Target, a CMP/dCMP-type deaminase domain-containing protein: MRYLSGSEEKKALEYLTKVTQIALSSTCERSRCGSIIVQNDEIIGSGFNSPPQNKEESRRCSDPKESYHKKVKDTTCCVHAEQRAIIDALRNNSNQLSSSRLYFIRVDEDGIPLHAGKPYCTICSKMALDVGIEEFVLWHEDGICVYDTNEYNTLSFQYSE

Starting binder: QSQETRRALEAFFETLGAVRRHFAKRLKRARKKGDPKEVKKKPKAFEKRLRKFEEFFLKILLN

All structures and binding effects here are model predictions, and experiments might show otherwise.

## Round 1

Problem: The starting binder is the first template. Could mutating alanine 18 to glutamine, phenylalanine 46 to threonine, leucine 61 to alanine and asparagine 63 to methionine cost it some grip? On the target, Ala18 touches Gln21, Phe46 meets Asp110 and Ile112, Leu61 meets Leu13, and Asn63 grazes Lys10.

Solution: Yes, the predicted grip loosens greatly. Hydrogen bonds form to target Gln21, Asp110 and Lys10, but perhaps cannot replace Phe46's broad ring.

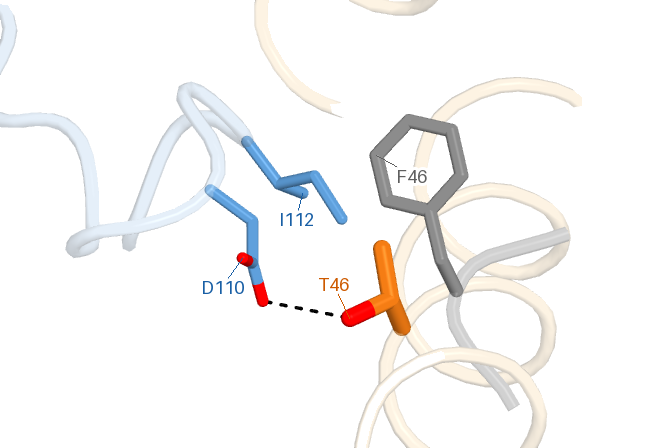
Phenylalanine 46 to threonine beside Asp110 and Ile112, with old side chains gray, new orange and target residues blue. These views use one predicted model apiece and draw its polar contacts as dashes; a bond that most other predictions lack is treated as absent in the text.

## Round 2

Problem: Does affinity rise or fall with alanine 11 to arginine, valine 19 to glutamine, phenylalanine 46 to methionine and phenylalanine 53 to valine? Ala11 touches target Lys18, Val19 meets Leu24 and Gly111, Phe46 meets Asp110 and Ile112, and Phe53 meets Pro113 and Trp139.

Solution: Predicted affinity falls sharply, and no reliable pose emerges. Losing two rings and making position 19 polar plausibly erodes hydrophobic packing.

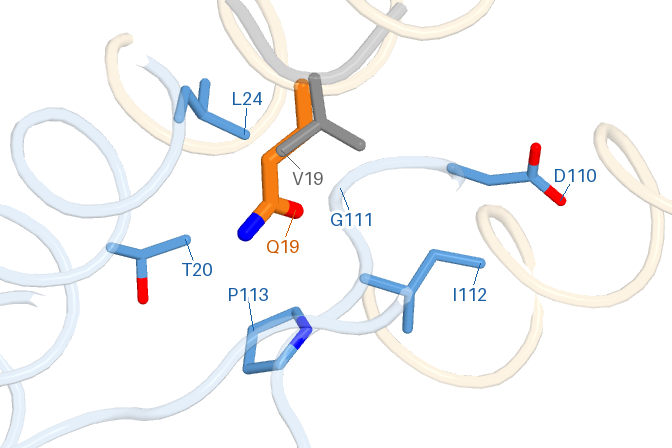
Valine 19 to glutamine, overlaid on the template's pose near target Leu24 and Gly111.

## Round 3

Problem: Which way do phenylalanine 12 to leucine, valine 19 to isoleucine and histidine 22 to phenylalanine push binding? Phe12 touches target Thr17, and Val19 meets Leu24 and Gly111. His22 contacts Leu24 and Asp110, hydrogen-bonding to Arg32 and Glu109's backbone.

Solution: Upward, in the prediction, and this becomes the template. Leu12 keeps target Thr17, Ile19 meets Thr20 and Gly111, and Phe22 covers Leu24, Arg32, Asp110 and Gly111. Broader nonpolar packing may outweigh the lost hydrogen bonds.

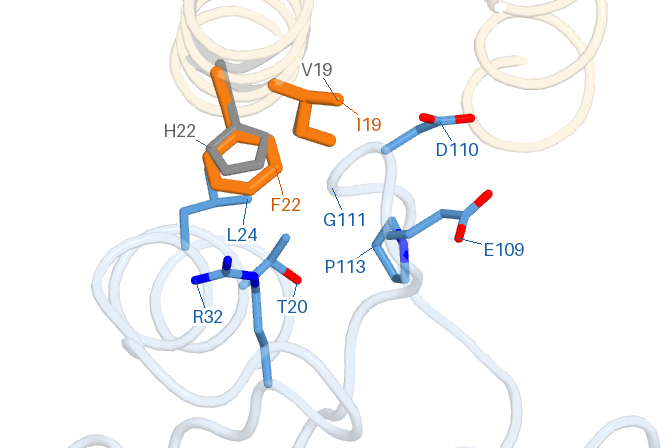
Histidine 22 to phenylalanine and valine 19 to isoleucine near target Thr20, Leu24 and Gly111.

## Round 4

Problem: Could glutamate 14 to threonine, alanine 18 to leucine, isoleucine 19 to leucine and phenylalanine 57 to valine weaken the grip? Glu14 and Ala18 graze target Gln21, Ile19 meets Thr20 and Gly111, and Phe57 spans Leu13, Thr17 and Trp139.

Solution: Yes, the modelled grip is far weaker. Leu19 trades target Thr20 for Leu24, and Val57 retains only Leu13, probably being too short to reach Trp139.

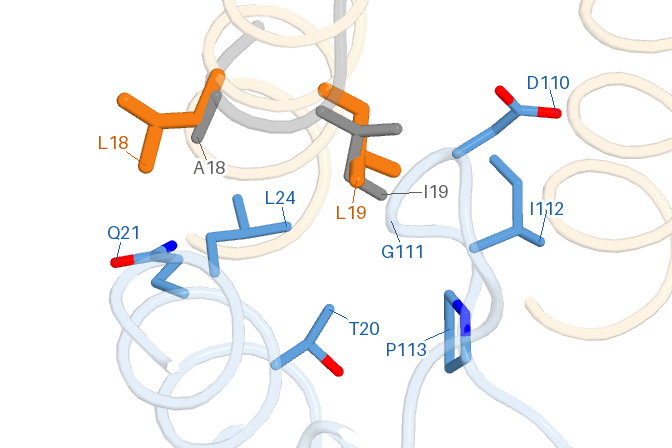
Isoleucine 19 to leucine and alanine 18 to leucine near target Thr20, Gln21 and Leu24.

## Round 5

Problem: Is affinity gained or lost with threonine 5 to alanine, glutamate 14 to glutamine and phenylalanine 56 to glutamate? Thr5 hydrogen-bonds to target Lys10, Glu14 grazes Gln21, and Phe56 rests on Trp139.

Solution: Neither; predicted affinity barely moves, and the template stays. Glu56 hydrogen-bonds to target His115 and Trp139, perhaps offsetting the bonds lost to Lys10 and Ser7.

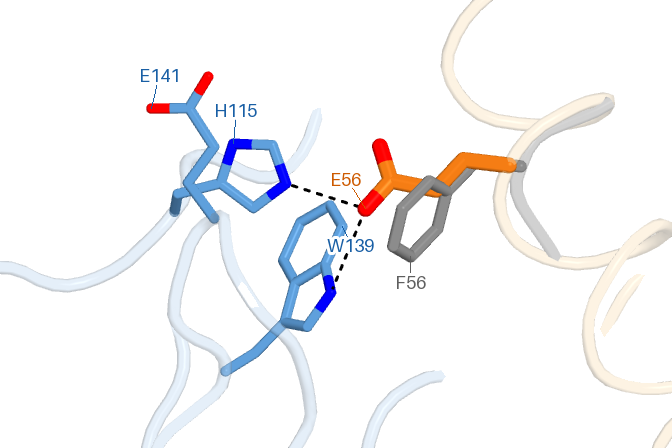
Phenylalanine 56 to glutamate beside target His115, Trp139 and Glu141.

## Round 6

Problem: Where do glutamate 14 to tyrosine, threonine 15 to histidine and alanine 18 to tyrosine take binding? Glu14 and Ala18 skim target Gln21. Thr15 nestles against Thr17, Thr20 and Gln21, hydrogen-bonding to Gln21 and Thr17's backbone.

Solution: Steeply downward, by prediction, leaving the pose uncertain. Three rings may crowd a site suited to threonine's compact shape and hydroxyl.

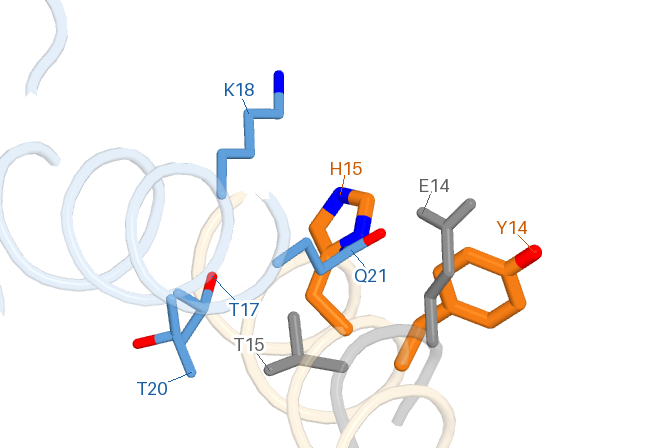
Threonine 15 to histidine and glutamate 14 to tyrosine, overlaid on the template's pose near target Thr17 and Gln21.

## Round 7

Problem: Could arginine 7 to glutamate, threonine 15 to alanine, arginine 49 to lysine and phenylalanine 56 to glutamate loosen the grip? Arg7 pairs with target Glu14, Thr15 bonds to Thr17 and Gln21, Arg49 bridges Asp108 and Asp110, and Phe56 touches Trp139.

Solution: Yes, greatly, in the model, with no dependable pose. Glu56 is tolerated in round 5, so suspicion falls on the others, including the loss of Thr15's hydroxyl.

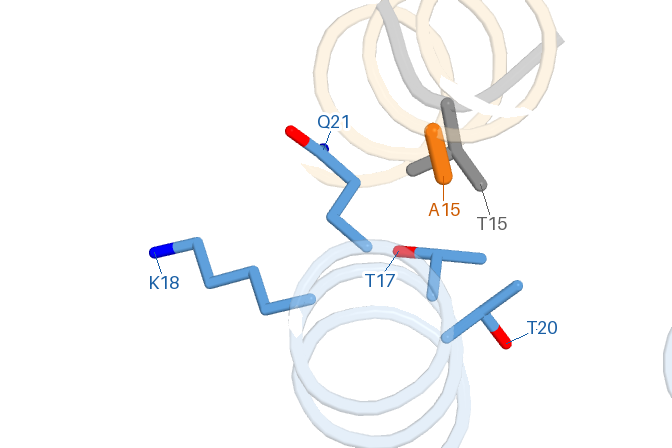
Threonine 15 to alanine, overlaid on the template's pose near target Thr17 and Gln21.

## Round 8

Problem: Do threonine 15 to alanine, phenylalanine 53 to valine and phenylalanine 56 to glutamate add or remove affinity? Thr15 bonds to target Thr17 and Gln21, both rings touch Trp139, and Phe53 also meets Pro113.

Solution: They remove much of the predicted affinity, and placement is uncertain. Ala15 cannot hydrogen-bond through its side chain and Val53 covers less surface; either could be responsible.

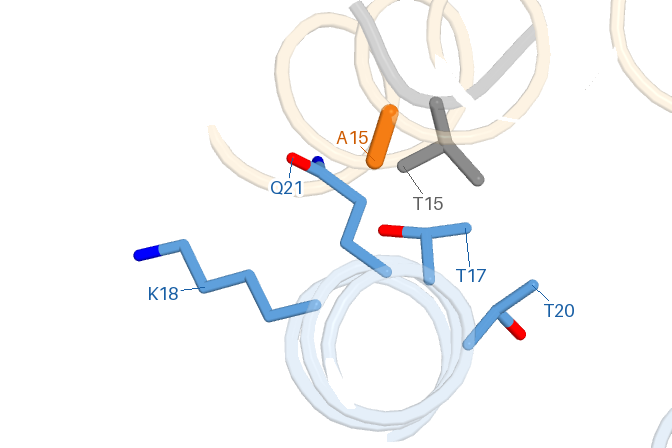
Threonine 15 to alanine, superimposed on the template's pose beside target Thr17, Thr20 and Gln21.

## Round 9

Problem: In which direction do arginine 7 to tyrosine, alanine 8 to leucine, glutamate 14 to aspartate and phenylalanine 57 to valine push binding? Arg7 and Ala8 contact target Glu14, binder Glu14 grazes Gln21, and Phe57 spans Leu13, Thr17 and Trp139.

Solution: Far downward, as computed, without a trustworthy pose. Val57 may again fall short, and Leu8 may be too bulky.

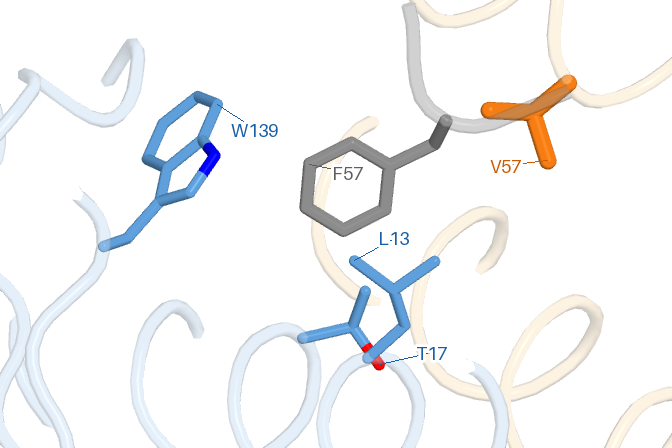
Phenylalanine 57 to valine, overlaid on the template's pose near target Leu13, Thr17 and Trp139.

## Round 10

Problem: Could glutamate 14 to isoleucine, alanine 18 to glutamine and isoleucine 60 to proline cost some grip? The first two graze target Gln21, while Ile60 touches Glu9 and Leu13.

Solution: No, the predicted grip stays about the same, and the template stands. Gln18 rests on target Gln21, and Pro60 keeps both contacts, perhaps because proline disrupts little near a helix's end.

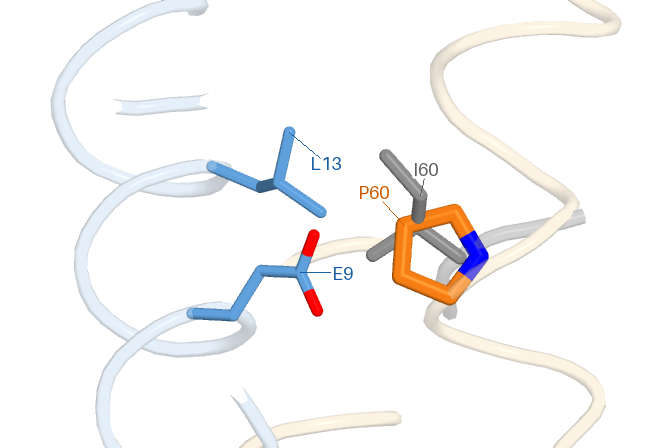
Isoleucine 60 to proline beside target Glu9 and Leu13.

## Round 11

Problem: Does affinity rise or fall with glutamate 4 to asparagine, glutamate 14 to glutamine, arginine 49 to phenylalanine and phenylalanine 56 to histidine? Glu4 hydrogen-bonds to target Ser7, Glu14 grazes Gln21, Arg49 bridges Asp108 and Asp110, and Phe56 touches Trp139.

Solution: Predicted affinity plunges, and no convincing pose appears. A likely cause is that uncharged Phe49 cannot form salt bridges.

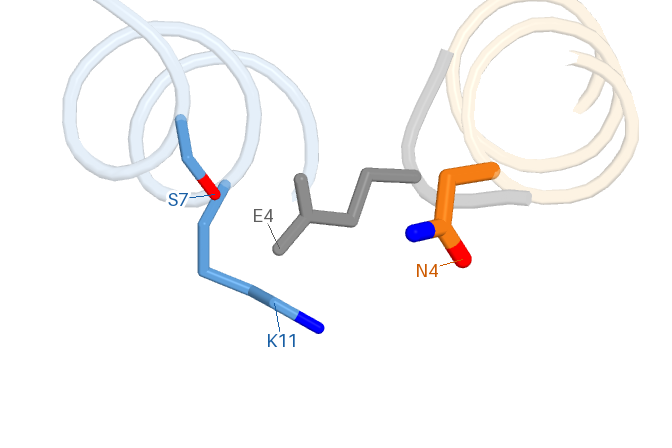
Glutamate 4 to asparagine, overlaid on the template's pose near target Ser7 and Lys11.

## Round 12

Problem: Which way do leucine 50 to asparagine, leucine 61 to lysine and asparagine 63 to aspartate move binding? Leu50 touches target Ile112, Leu61 meets Lys10 and Leu13, and Asn63 grazes Lys10.

Solution: Downward, the model predicts. Asp63 gains a salt bridge to target Lys10, but Asn50 and Lys61 hardly make contact. Polar Asn50 probably suits greasy Ile112 poorly.

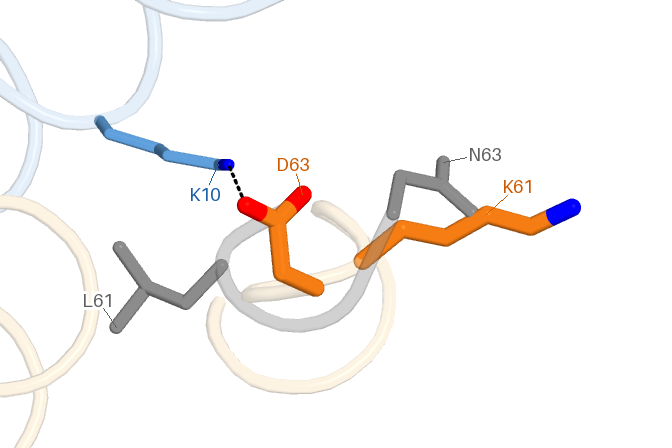
Leucine 61 to lysine and asparagine 63 to aspartate near target Lys10, with the old binder overlaid on the new pose.

## Round 13

Problem: Could glutamate 14 to methionine, phenylalanine 46 to arginine and leucine 50 to proline weaken the grip? Glu14 grazes target Gln21, Phe46 and Leu50 share Ile112, and Phe46 also meets Asp110.

Solution: Yes, the predicted loss is large and the pose unresolved. Arg46 puts charge in a hydrophobic position, and a mid-helix proline may distort the binder.

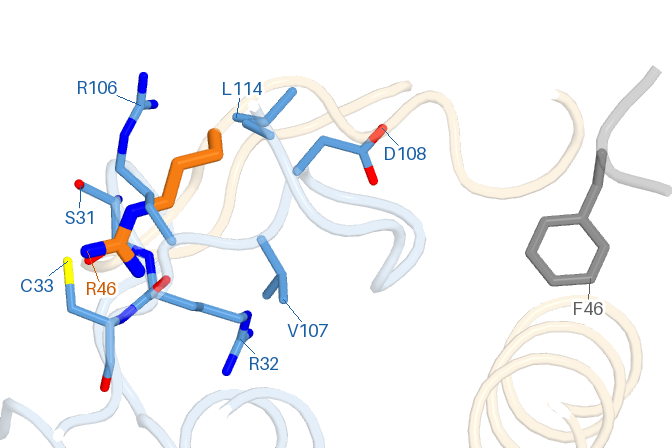
Phenylalanine 46 to arginine, overlaid on the template's pose near target Arg32, Arg106 and Asp108.

## Round 14

Problem: Is affinity gained or lost with glutamate 4 to alanine, leucine 12 to alanine, phenylalanine 22 to alanine and phenylalanine 57 to threonine? Glu4 bonds to target Ser7, Leu12 touches Thr17, Phe22 covers the Leu24 patch, and Phe57 spans Leu13, Thr17 and Trp139.

Solution: Predicted affinity is lost. Ala4 and Ala12 only skim the target, Ala22 has no lasting contact, and Thr57 keeps just Leu13. The smaller side chains probably leave gaps.

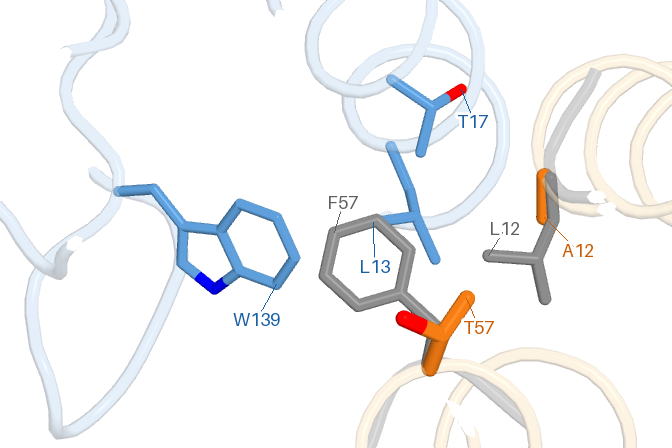
Phenylalanine 57 to threonine and leucine 12 to alanine near target Leu13, Thr17 and Trp139.

## Round 15

Problem: Where do glutamate 14 to phenylalanine, isoleucine 19 to valine, phenylalanine 22 to histidine and phenylalanine 46 to tyrosine take binding? Glu14 grazes target Gln21, Ile19 meets Thr20 and Gly111, Phe22 covers Leu24, Arg32, Asp110 and Gly111, and Phe46 meets Asp110 and Ile112.

Solution: Downward, by prediction. Tyr46 keeps its partners, but Val19 trades target Thr20 for Leu24, and His22 loses Arg32 and Gly111. This supports crediting positions 19 and 22 jointly in round 3.

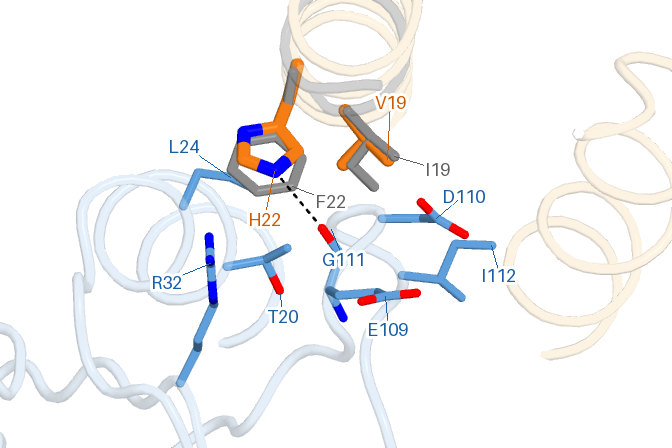
Phenylalanine 22 to histidine and isoleucine 19 to valine near target Thr20, Leu24 and Arg32.

## Round 16

Problem: Could arginine 7 to aspartate, alanine 11 to glycine, phenylalanine 57 to methionine and leucine 61 to alanine cost some grip? Arg7 pairs with target Glu14 near like-charged Lys11, Ala11 grazes Glu14, Thr17 and Gln21, Phe57 spans Leu13, Thr17 and Trp139, and Leu61 meets Lys10 and Leu13.

Solution: No, the predicted grip tightens, giving a new template. Long, flexible Met57 keeps target Leu13 and Trp139, while Ile19 gains Pro113 and Phe56 gains His115. Yet Asp7 sits near like-charged Glu14, and Gly11 and Ala61 hardly touch, so the contacts explain the gain only partly.

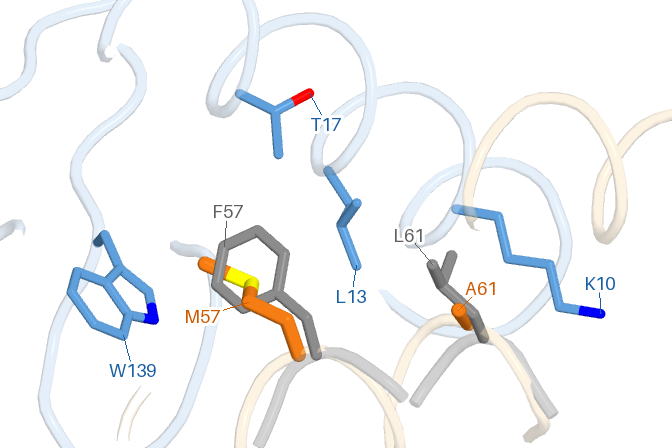
Phenylalanine 57 to methionine and leucine 61 to alanine near target Lys10, Leu13 and Trp139.

## What the predictions favor

The best design, carrying the mutations of rounds 3 and 16: QSQETRDALEGLFETLGAIRRFFAKRLKRARKKGDPKEVKKKPKAFEKRLRKFEEFMLKIALN

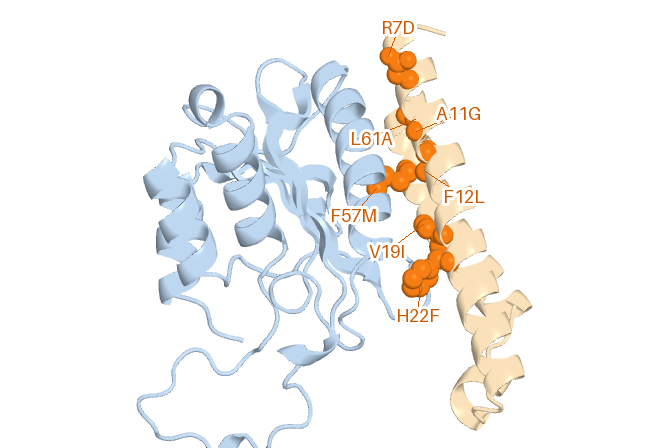
The final complex, target pale blue and binder pale orange, with changed side chains as orange spheres.

Mutations always come in groups here, so single-position preferences are inferences. On the binder's first helix, the predictions favor compact, hydrogen-bonding Thr15 against target Thr17 and Gln21, with nonpolar Ile19 and Phe22 covering Thr20, Leu24 and Gly111.

On the third helix, they favor hydrophobic Phe46 and Leu50 on target Ile112, positive Arg49 at Asp108 and Asp110, aromatic Phe53 on Pro113 and Trp139, and a long nonpolar residue at 57 spanning Leu13 and Trp139. Binder positions 5, 14, 18, 56 and 60 tolerate some change.

They disfavor bulk at 15, short side chains at 22, 53 and 57, polar replacements at 19, 46 and 50, and mid-helix proline. Added hydrogen bonds or salt bridges do not reliably repay lost packing.